A methionine on a beta strand stands out at this site on the Jeotgalibaca [ribosomal protein bS18]-alanine N-acetyltransferase: the framework, CDR2 and CDR3 of the starting nanobody all converge on it. All structures and binding effects described here are computed, not measured.

Target sequence: MISDNIRVLALTDAEAILTICLDANAGETTWKLSSFERDLENIYNVYLGYEEADTLVGFIGCSLMFETLAINNFAVLSSHKRQGIGEKLLQGLLAYGKEKGVENFILEVRVSNEAAIALYKKYGFIEIDIRKNYYEQPVEDAYIFQLTLGKE

Starting nanobody: EVQLVESGGGLVQPGGSLTLSCAASGFTFDTSMAAWYRQAPGKKRELVAGILKGIIETYMDSVKGRFTISRDNAKNSVYLQMNSLRAEDTAVYYCATDRSGSSFSLFEDDLLWGQGTLVTVSS

Here is the predicted structure of the unmutated complex.
Amino acid sequence: MISDNIRVLALTDAEAILTICLDANAGETTWKLSSFERDLENIYNVYLGYEEADTLVGFIGCSLMFETLAINNFAVLSSHKRQGIGEKLLQGLLAYGKEKGVENFILEVRVSNEAAIALYKKYGFIEIDIRKNYYEQPVEDAYIFQLTLGKE
Amino acid sequence: EVQLVESGGGLVQPGGSLTLSCAASGFTFDTSMAAWYRQAPGKKRELVAGILKGIIETYMDSVKGRFTISRDNAKNSVYLQMNSLRAEDTAVYYCATDRSGSSFSLFEDDLLWGQGTLVTVSS
Repeated sequence: MISDNIRVLALTDAEAILTICLDANAGETTWKLSSFERDLENIYNVYLGYEEADTLVGFIGCSLMFETLAINNFAVLSSHKRQGIGEKLLQGLLAYGKEKGVENFILEVRVSNEAAIALYKKYGFIEIDIRKNYYEQPVEDAYIFQLTLGKE
Repeated sequence: EVQLVESGGGLVQPGGSLTLSCAASGFTFDTSMAAWYRQAPGKKRELVAGILKGIIETYMDSVKGRFTISRDNAKNSVYLQMNSLRAEDTAVYYCATDRSGSSFSLFEDDLLWGQGTLVTVSS
């Protein structure tokens, strides 16, 4: 189910995505504009965005590989957090994936990210692995979460 | 030095089997995404199979049930077992992986690529 505020993002959205990432990471970036532009042109990548008043305020980016969808990037502007936007983006991505025949969703999350973990569990994601020292700055373990869709 | 080398290609009859290998040096596959792509003459490179987060296997429809991707962390290697080969499987096969071992794009500039190995399926 894709809500009225959610749309598939395109090459012209690359600057807005970068802005959200910089905001979410306190002005730090390992991402270049050109990297987002190439990502948006990749036929295996899909970005969904949430807009308010014609302004992109959150996004979720993924790689769609046949029946499996890997969530790679997921951010909401700090000024718009705790308004259910993250949940709407996740719902939109799940609906998008189901329409495309996705049977599995997979992601990593910092073990300290209690809010994201709770959200993923609410939608049926299950921990299938833990990777020690997976993240840097700071060093932190990651959970690997999977949602497997039943055919019925 | 970070490097991927594909091997195991060759000429095979329809219905035959081949095992492709992709050896990594300079890094470890323990958490990396790995994928096999192929490119037939005059066609675009296409994803054939992938391992996601080191755990989940995924395949293009036309190879499901015939191809199996696997990895062996002790050997820093990824494999593609190809069975019941068909003429349309003829292509140069490439392996690819994420350089960082973290969340990443499958875009070519963000992936480490091998040189490719030719598979020819002909009677």

Numbering is sequential along each chain, with no antibody scheme, which makes the methionine target M65. Substitutions are always in the binder, and each variant is compared with the parent sequence, the best design up to that point.

The first variant combines G to K at position 50, Y to M at position 59 and D to W at position 109. G50 has no stable contact, Y59 grazes target F66 and E67, and D109 rests against target R38. The predicted effect is negative. The variant cannot be placed reliably on the target, so contacts do not explain the loss.

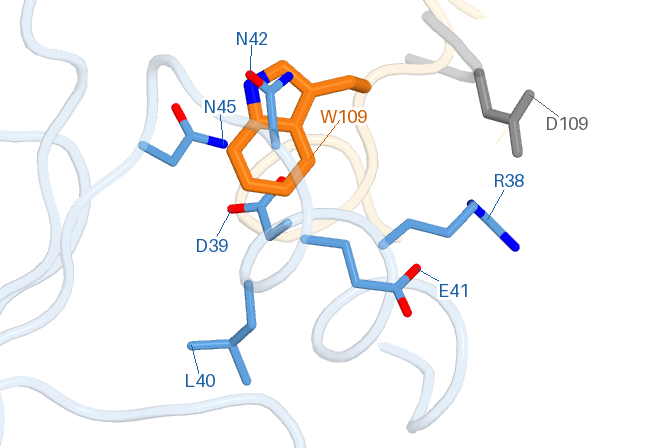
D to W at position 109, laid onto the parent's pose near target R38, D39 and N42, with the old side chain gray, the new one orange and target residues blue. Each close-up shows one of several predicted models, with close polar atoms joined by dashes; the discussion ignores those that don't recur across predictions.

Y to N at position 59 and D to L at position 109 revisit the tyrosine near target F66 and E67 and the aspartate on target R38. The predicted effect is neutral. In a shifted pose, N59 skims the same pair and L109 brushes target S35 and R38, suggesting that both positions are peripheral.

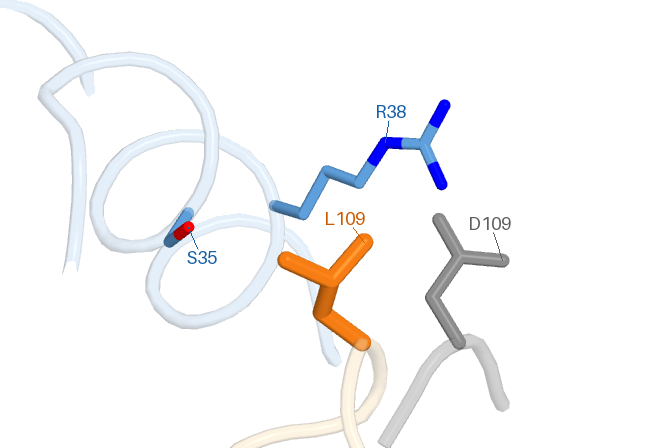
D to L at position 109, beside target S35 and R38.

In CDR1, T to A at position 31 trims a residue that just reaches target Y134. The prediction is essentially unchanged. A31 lightly touches target R131 instead, and neither side chain seems to contribute much.

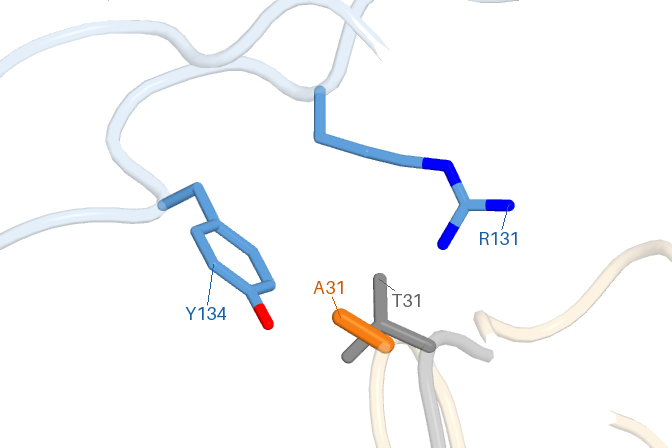
T to A at position 31, with target R131 and Y134.

Next come T to Q at position 58, S to P at position 105 and D to Y at position 109. T58 hydrogen-bonds to the backbone of target M65 and packs against M65 and F66, S105 grazes target D39 and N42, and D109 lies on target R38. The predicted effect is neutral, but the pose is uncertain, so this is weak evidence that the substitutions are tolerated. The starting design remains the parent sequence.

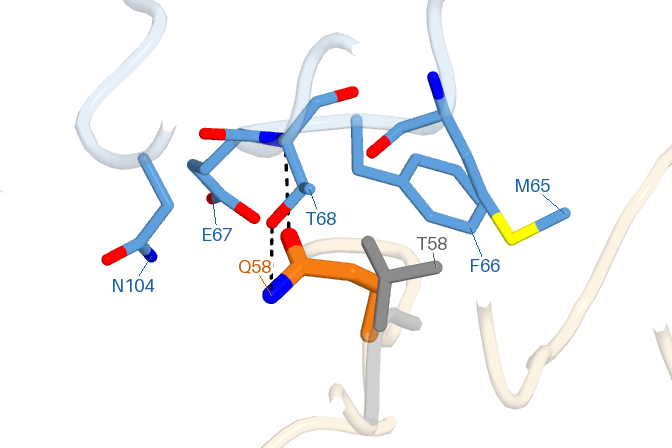
T to Q at position 58, near target M65, F66, E67 and T68.

I to L at position 56 moves the branch point of a CDR2 side chain that rests on target I106. The predicted effect is positive, and this variant becomes the parent sequence. L56 keeps that contact and also reaches target T68 and N104, while binder T58 shifts its packing from target M65 to T68. Branching farther from the backbone probably lets leucine cover more of these strands with no added bulk.

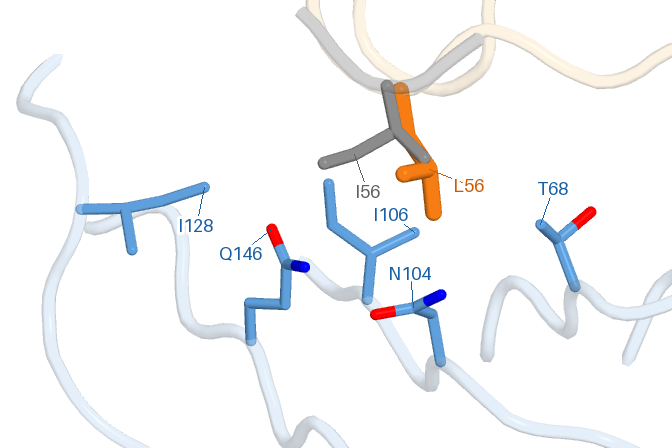
I to L at position 56, among target T68, N104 and I106.

Another variant joins L to E at position 52, G to P at position 54 and D to E at position 110. L52 sits against target M65 and T68, while G54 and D110 have no lasting contact. Here the predicted effect is strongly negative. No dependable pose emerges. A charge beside the methionine or a proline in the CDR2 turn could be costly, but their effects cannot be separated.

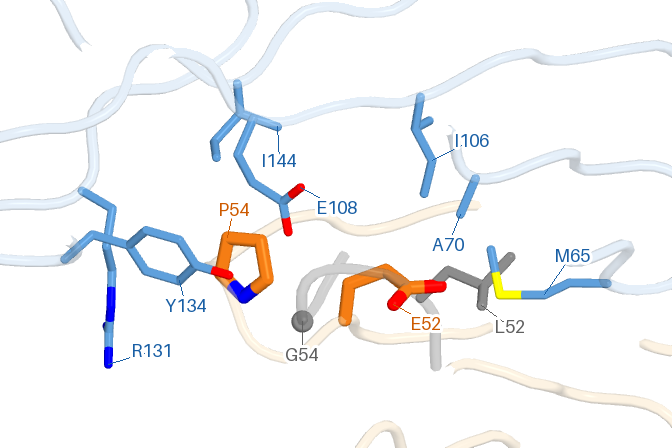
L to E at position 52 and G to P at position 54, near target M65, I106 and R131.

I to P at position 55 replaces a residue that leans on target I128. On its own, this substitution has a large negative predicted effect. The pose is again unresolved. Proline removes a backbone NH and restricts the chain, so it may distort CDR2 as well as give up the isoleucine's packing.

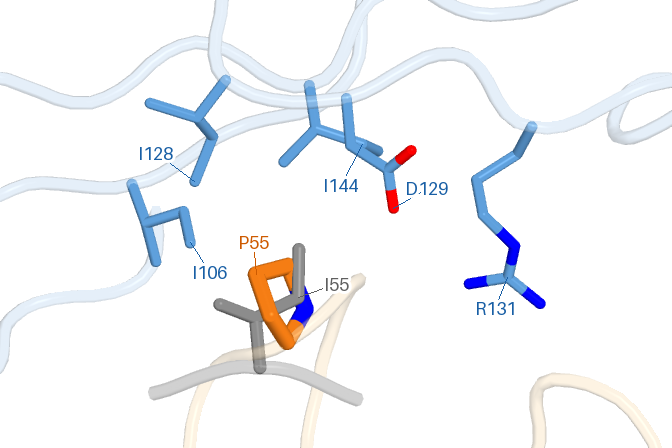
I to P at position 55, near target I128, D129 and R131.

K to Y at position 53 comes with S to R at position 103 and D to E at position 109. K53 packs against target I106, forms a salt bridge with E108 and hydrogen-bonds to N72 and, through its backbone, R131. S103 has no steady partner, and D109 forms a salt bridge with target R38. The predicted effect is positive, and all three are carried forward. Y53 hydrogen-bonds to target E108, keeps I106 and R131, and adds I144. R103 reaches target W31, pairs with D39 and hydrogen-bonds to N73, while E109 only grazes target R38. The pose shifts, letting binder S32 and the G101 backbone hydrogen-bond to target Y134. Tyrosine plausibly suits a hydrophobic patch edged by an acid, though the arginine may matter as much.

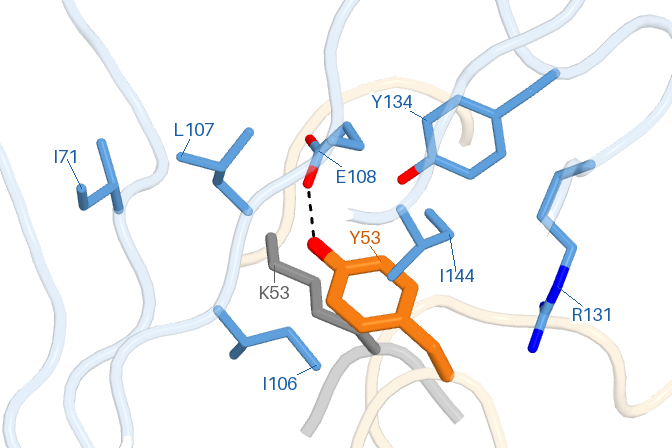
K to Y at position 53, among target I106, E108, R131 and I144.

G to W at position 101 enlarges a CDR3 residue whose backbone bonds to target Y134. The predicted effect is neutral, and glycine stays. W101 finds no stable partner, so the ring probably points away from the target, and a new backbone bond from binder D30 to target R131 may offset the contacts lost.

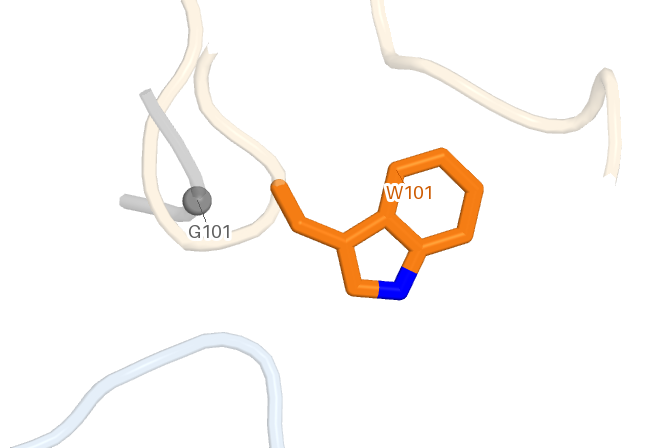
G to W at position 101, with no target residue close enough to be drawn.

The next variant has Y to I at position 53, G to Y at position 101 and R to H at position 103. In the parent sequence, Y53 engages target I106, E108, R131 and I144, G101 bonds to target Y134, and R103 meets target W31, D39 and N73. Together they have a negative predicted effect. I53 keeps hydrophobic packing but cannot hydrogen-bond to target E108, and Y101 and H103 make only glancing contacts. The loss of polar interactions, including the salt bridge to target D39, is a likely cause.

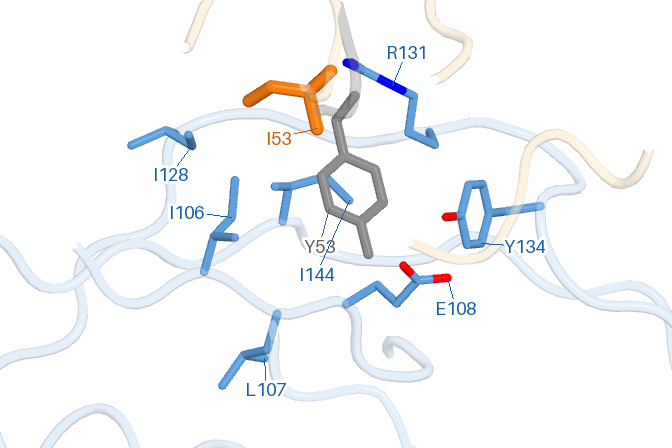
Y to I at position 53, with target I106, E108, I128 and I144.

L to Y at position 56 is combined with G to M at position 101 and S to Q at position 102. L56 nestles among target T68, N104, I106 and Q146, G101 bonds to target Y134, and S102 lies against target Y134 and Y135. The predicted effect is strongly negative. Y56 does hydrogen-bond to target T68 and N104, M101 reaches target W31, and Q102 keeps both tyrosines. But the pose moves, separating binder F104 from target A70 and breaking the bond from binder S32 to target Y134. The larger side chains may gain local contacts at the expense of the overall fit.

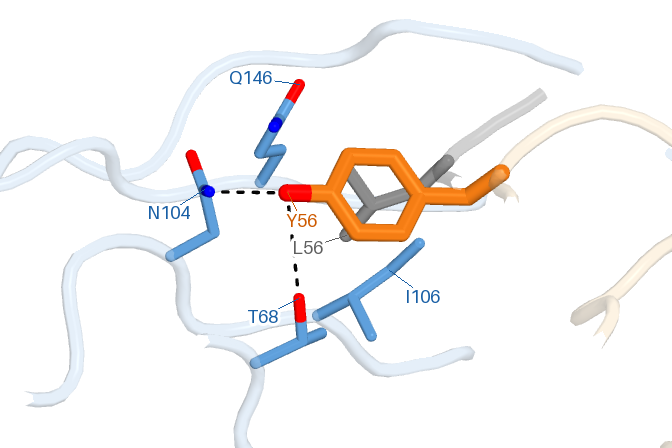
L to Y at position 56, among target T68, N104, I106 and Q146.

L to Y at position 52 and L to I at position 106 alter two leucines that touch target M65. L106 also packs against target Y44 and S63, and its backbone bonds to target N42. This pair's predicted effect is negative. Y52 spreads over target M65, T68, A70 and I106, but the new isoleucine only skims target D39, S63 and N72. Lost leucine packing in CDR3 could be responsible, as could crowding by the tyrosine.

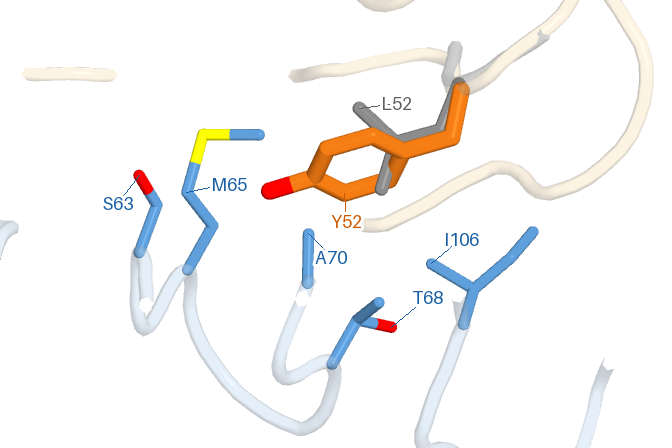
L to Y at position 52, near target M65, T68, A70 and I106.

L to F at position 56 accompanies S to N at position 105. The leucine contacts target T68, N104, I106 and Q146, and the serine touches target W31 and hydrogen-bonds to D39. The predicted effect is negative. F56 trades target T68 and N104 for I128, and N105 loses steady contact. Both variants with a ring at position 56 fare worse, which hints at a size limit, although neither isolates that substitution.

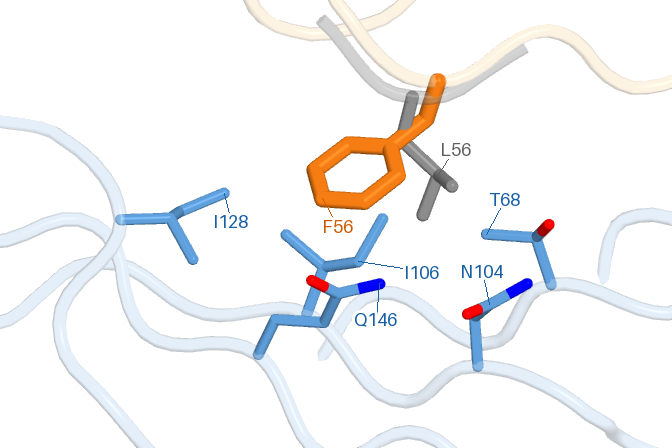
L to F at position 56, with target T68, N104, I106, I128 and Q146.

S to P at position 32 and F to N at position 107 replace a serine hydrogen-bonded to target Y134 and a phenylalanine resting on target R38. The predicted effect is positive, and both enter the parent sequence. P32 packs against target Y134, while N107 keeps target R38 and hydrogen-bonds to D39. The backbone of binder D30 also gains a bond to target R131. Proline often sits well on an aromatic ring, and an amide suits a charged helix, so either could account for the gain.

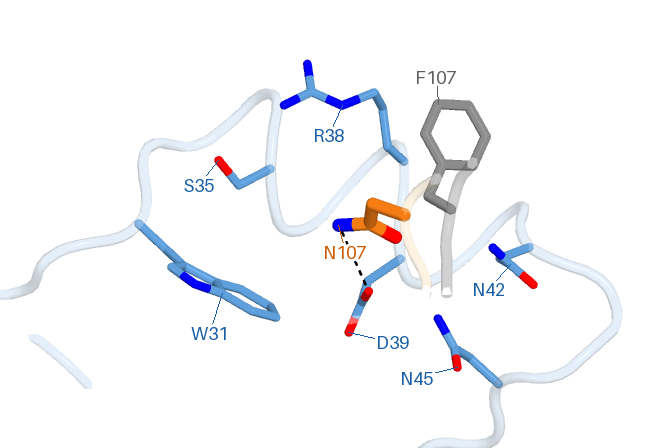
F to N at position 107, beside target R38, D39 and N42.

D to N at position 30 removes the charge from a residue whose backbone bonds to target R131. The predicted effect is negligible, and aspartate is retained. N30 makes the same bond, which presumably has no need of the side chain's charge.

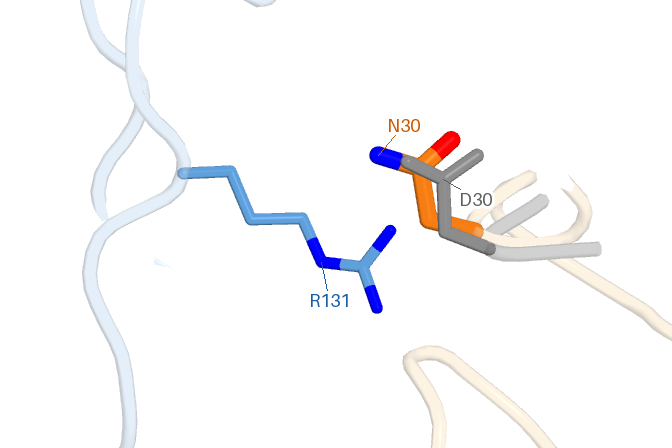
D to N at position 30, beside target R131.

D to P at position 30 is tried with L to T at position 52 and R to F at position 103. D30 bonds to target R131, L52 touches target M65, and R103 now lies on target Y134 and Y135. The predicted effect is large and negative. P30 only brushes target R131, T52 still meets target M65, and F103 leaves the tyrosines for target W31. The lost backbone bond and arginine packing may both contribute, as may the smaller, more polar threonine.

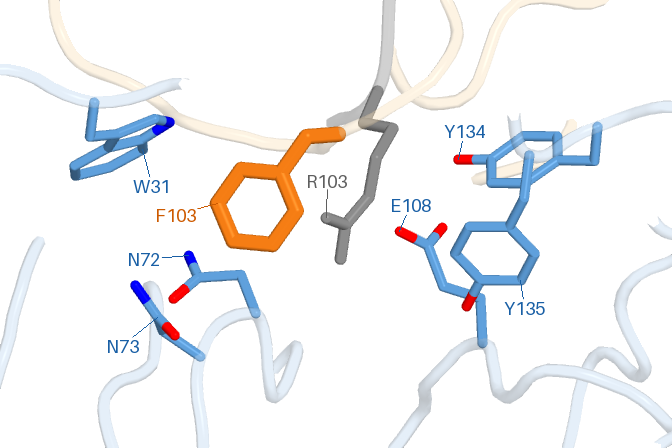
R to F at position 103, with target W31, Y134 and Y135.

D to P at position 30 also appears with Y to G at position 53 and I to V at position 55. D30 bonds to target R131, Y53 packs against target I106, R131 and I144 and bonds to E108, and I55 covers target I128 and D129. The predicted effect is negative. P30 rests on target R131, G53 offers only a backbone bond to that arginine, and V55 keeps only target I128. Vacating the tyrosine's space is a plausible cause, though it is not tested alone.

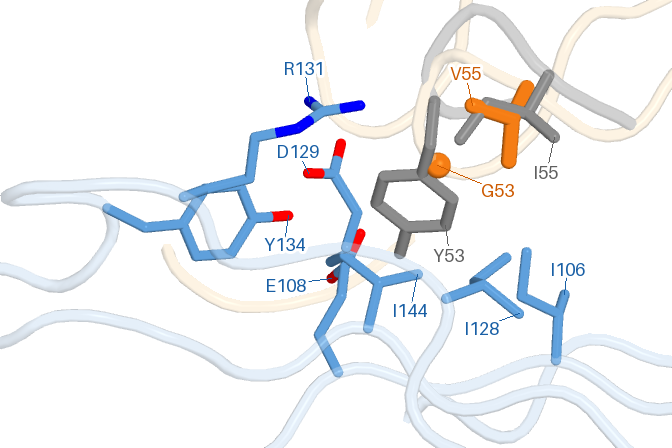
Y to G at position 53 and I to V at position 55, near target I106, E108, I128 and R131.

The best design overall carries P32, Y53, L56, R103, N107 and E109. Its predicted binding is far better than that of the starting nanobody, and its interface is modelled with confidence.

Final sequence: EVQLVESGGGLVQPGGSLTLSCAASGFTFDTPMAAWYRQAPGKKRELVAGILYGILETYMDSVKGRFTISRDNAKNSVYLQMNSLRAEDTAVYYCATDRSGSRFSLNEEDLLWGQGTLVTVSS

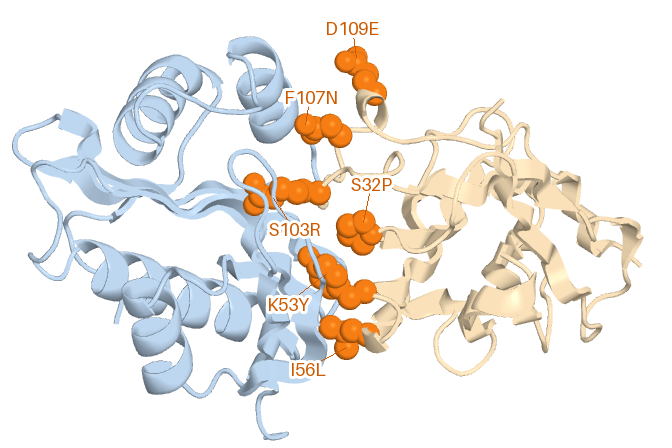
The final complex, with the target pale blue, the binder pale orange and the side chains that differ from the start as orange spheres.

The predictions favor a binder that surrounds target M65 with hydrophobic side chains, here L47, L52, F104 and L106. Alongside them, binder T58 bonds to the methionine's backbone, M60 covers target F66, and K64 pairs with target E67. On the strands around target I106, leucine at position 56 is the one improvement shown in isolation. Position 55 does well with isoleucine, and position 53 with a tyrosine that both packs and bonds to target E108.

At the edges, the evidence comes from combined substitutions. It favors proline at position 32 and arginine at position 103 against the target's Y134 and Y135 loop, and asparagine at position 107 facing target R38 and D39. E109 pairs with target R38, though that position seems less demanding.

The clearest thing to avoid is proline at position 55. With less certainty, the predictions also disfavor aromatic rings at position 56 and replacements of binder L52, Y53, R103 or L106. Extra bulk that adds local contacts appears to be a poor trade when it disturbs the rest of the interface.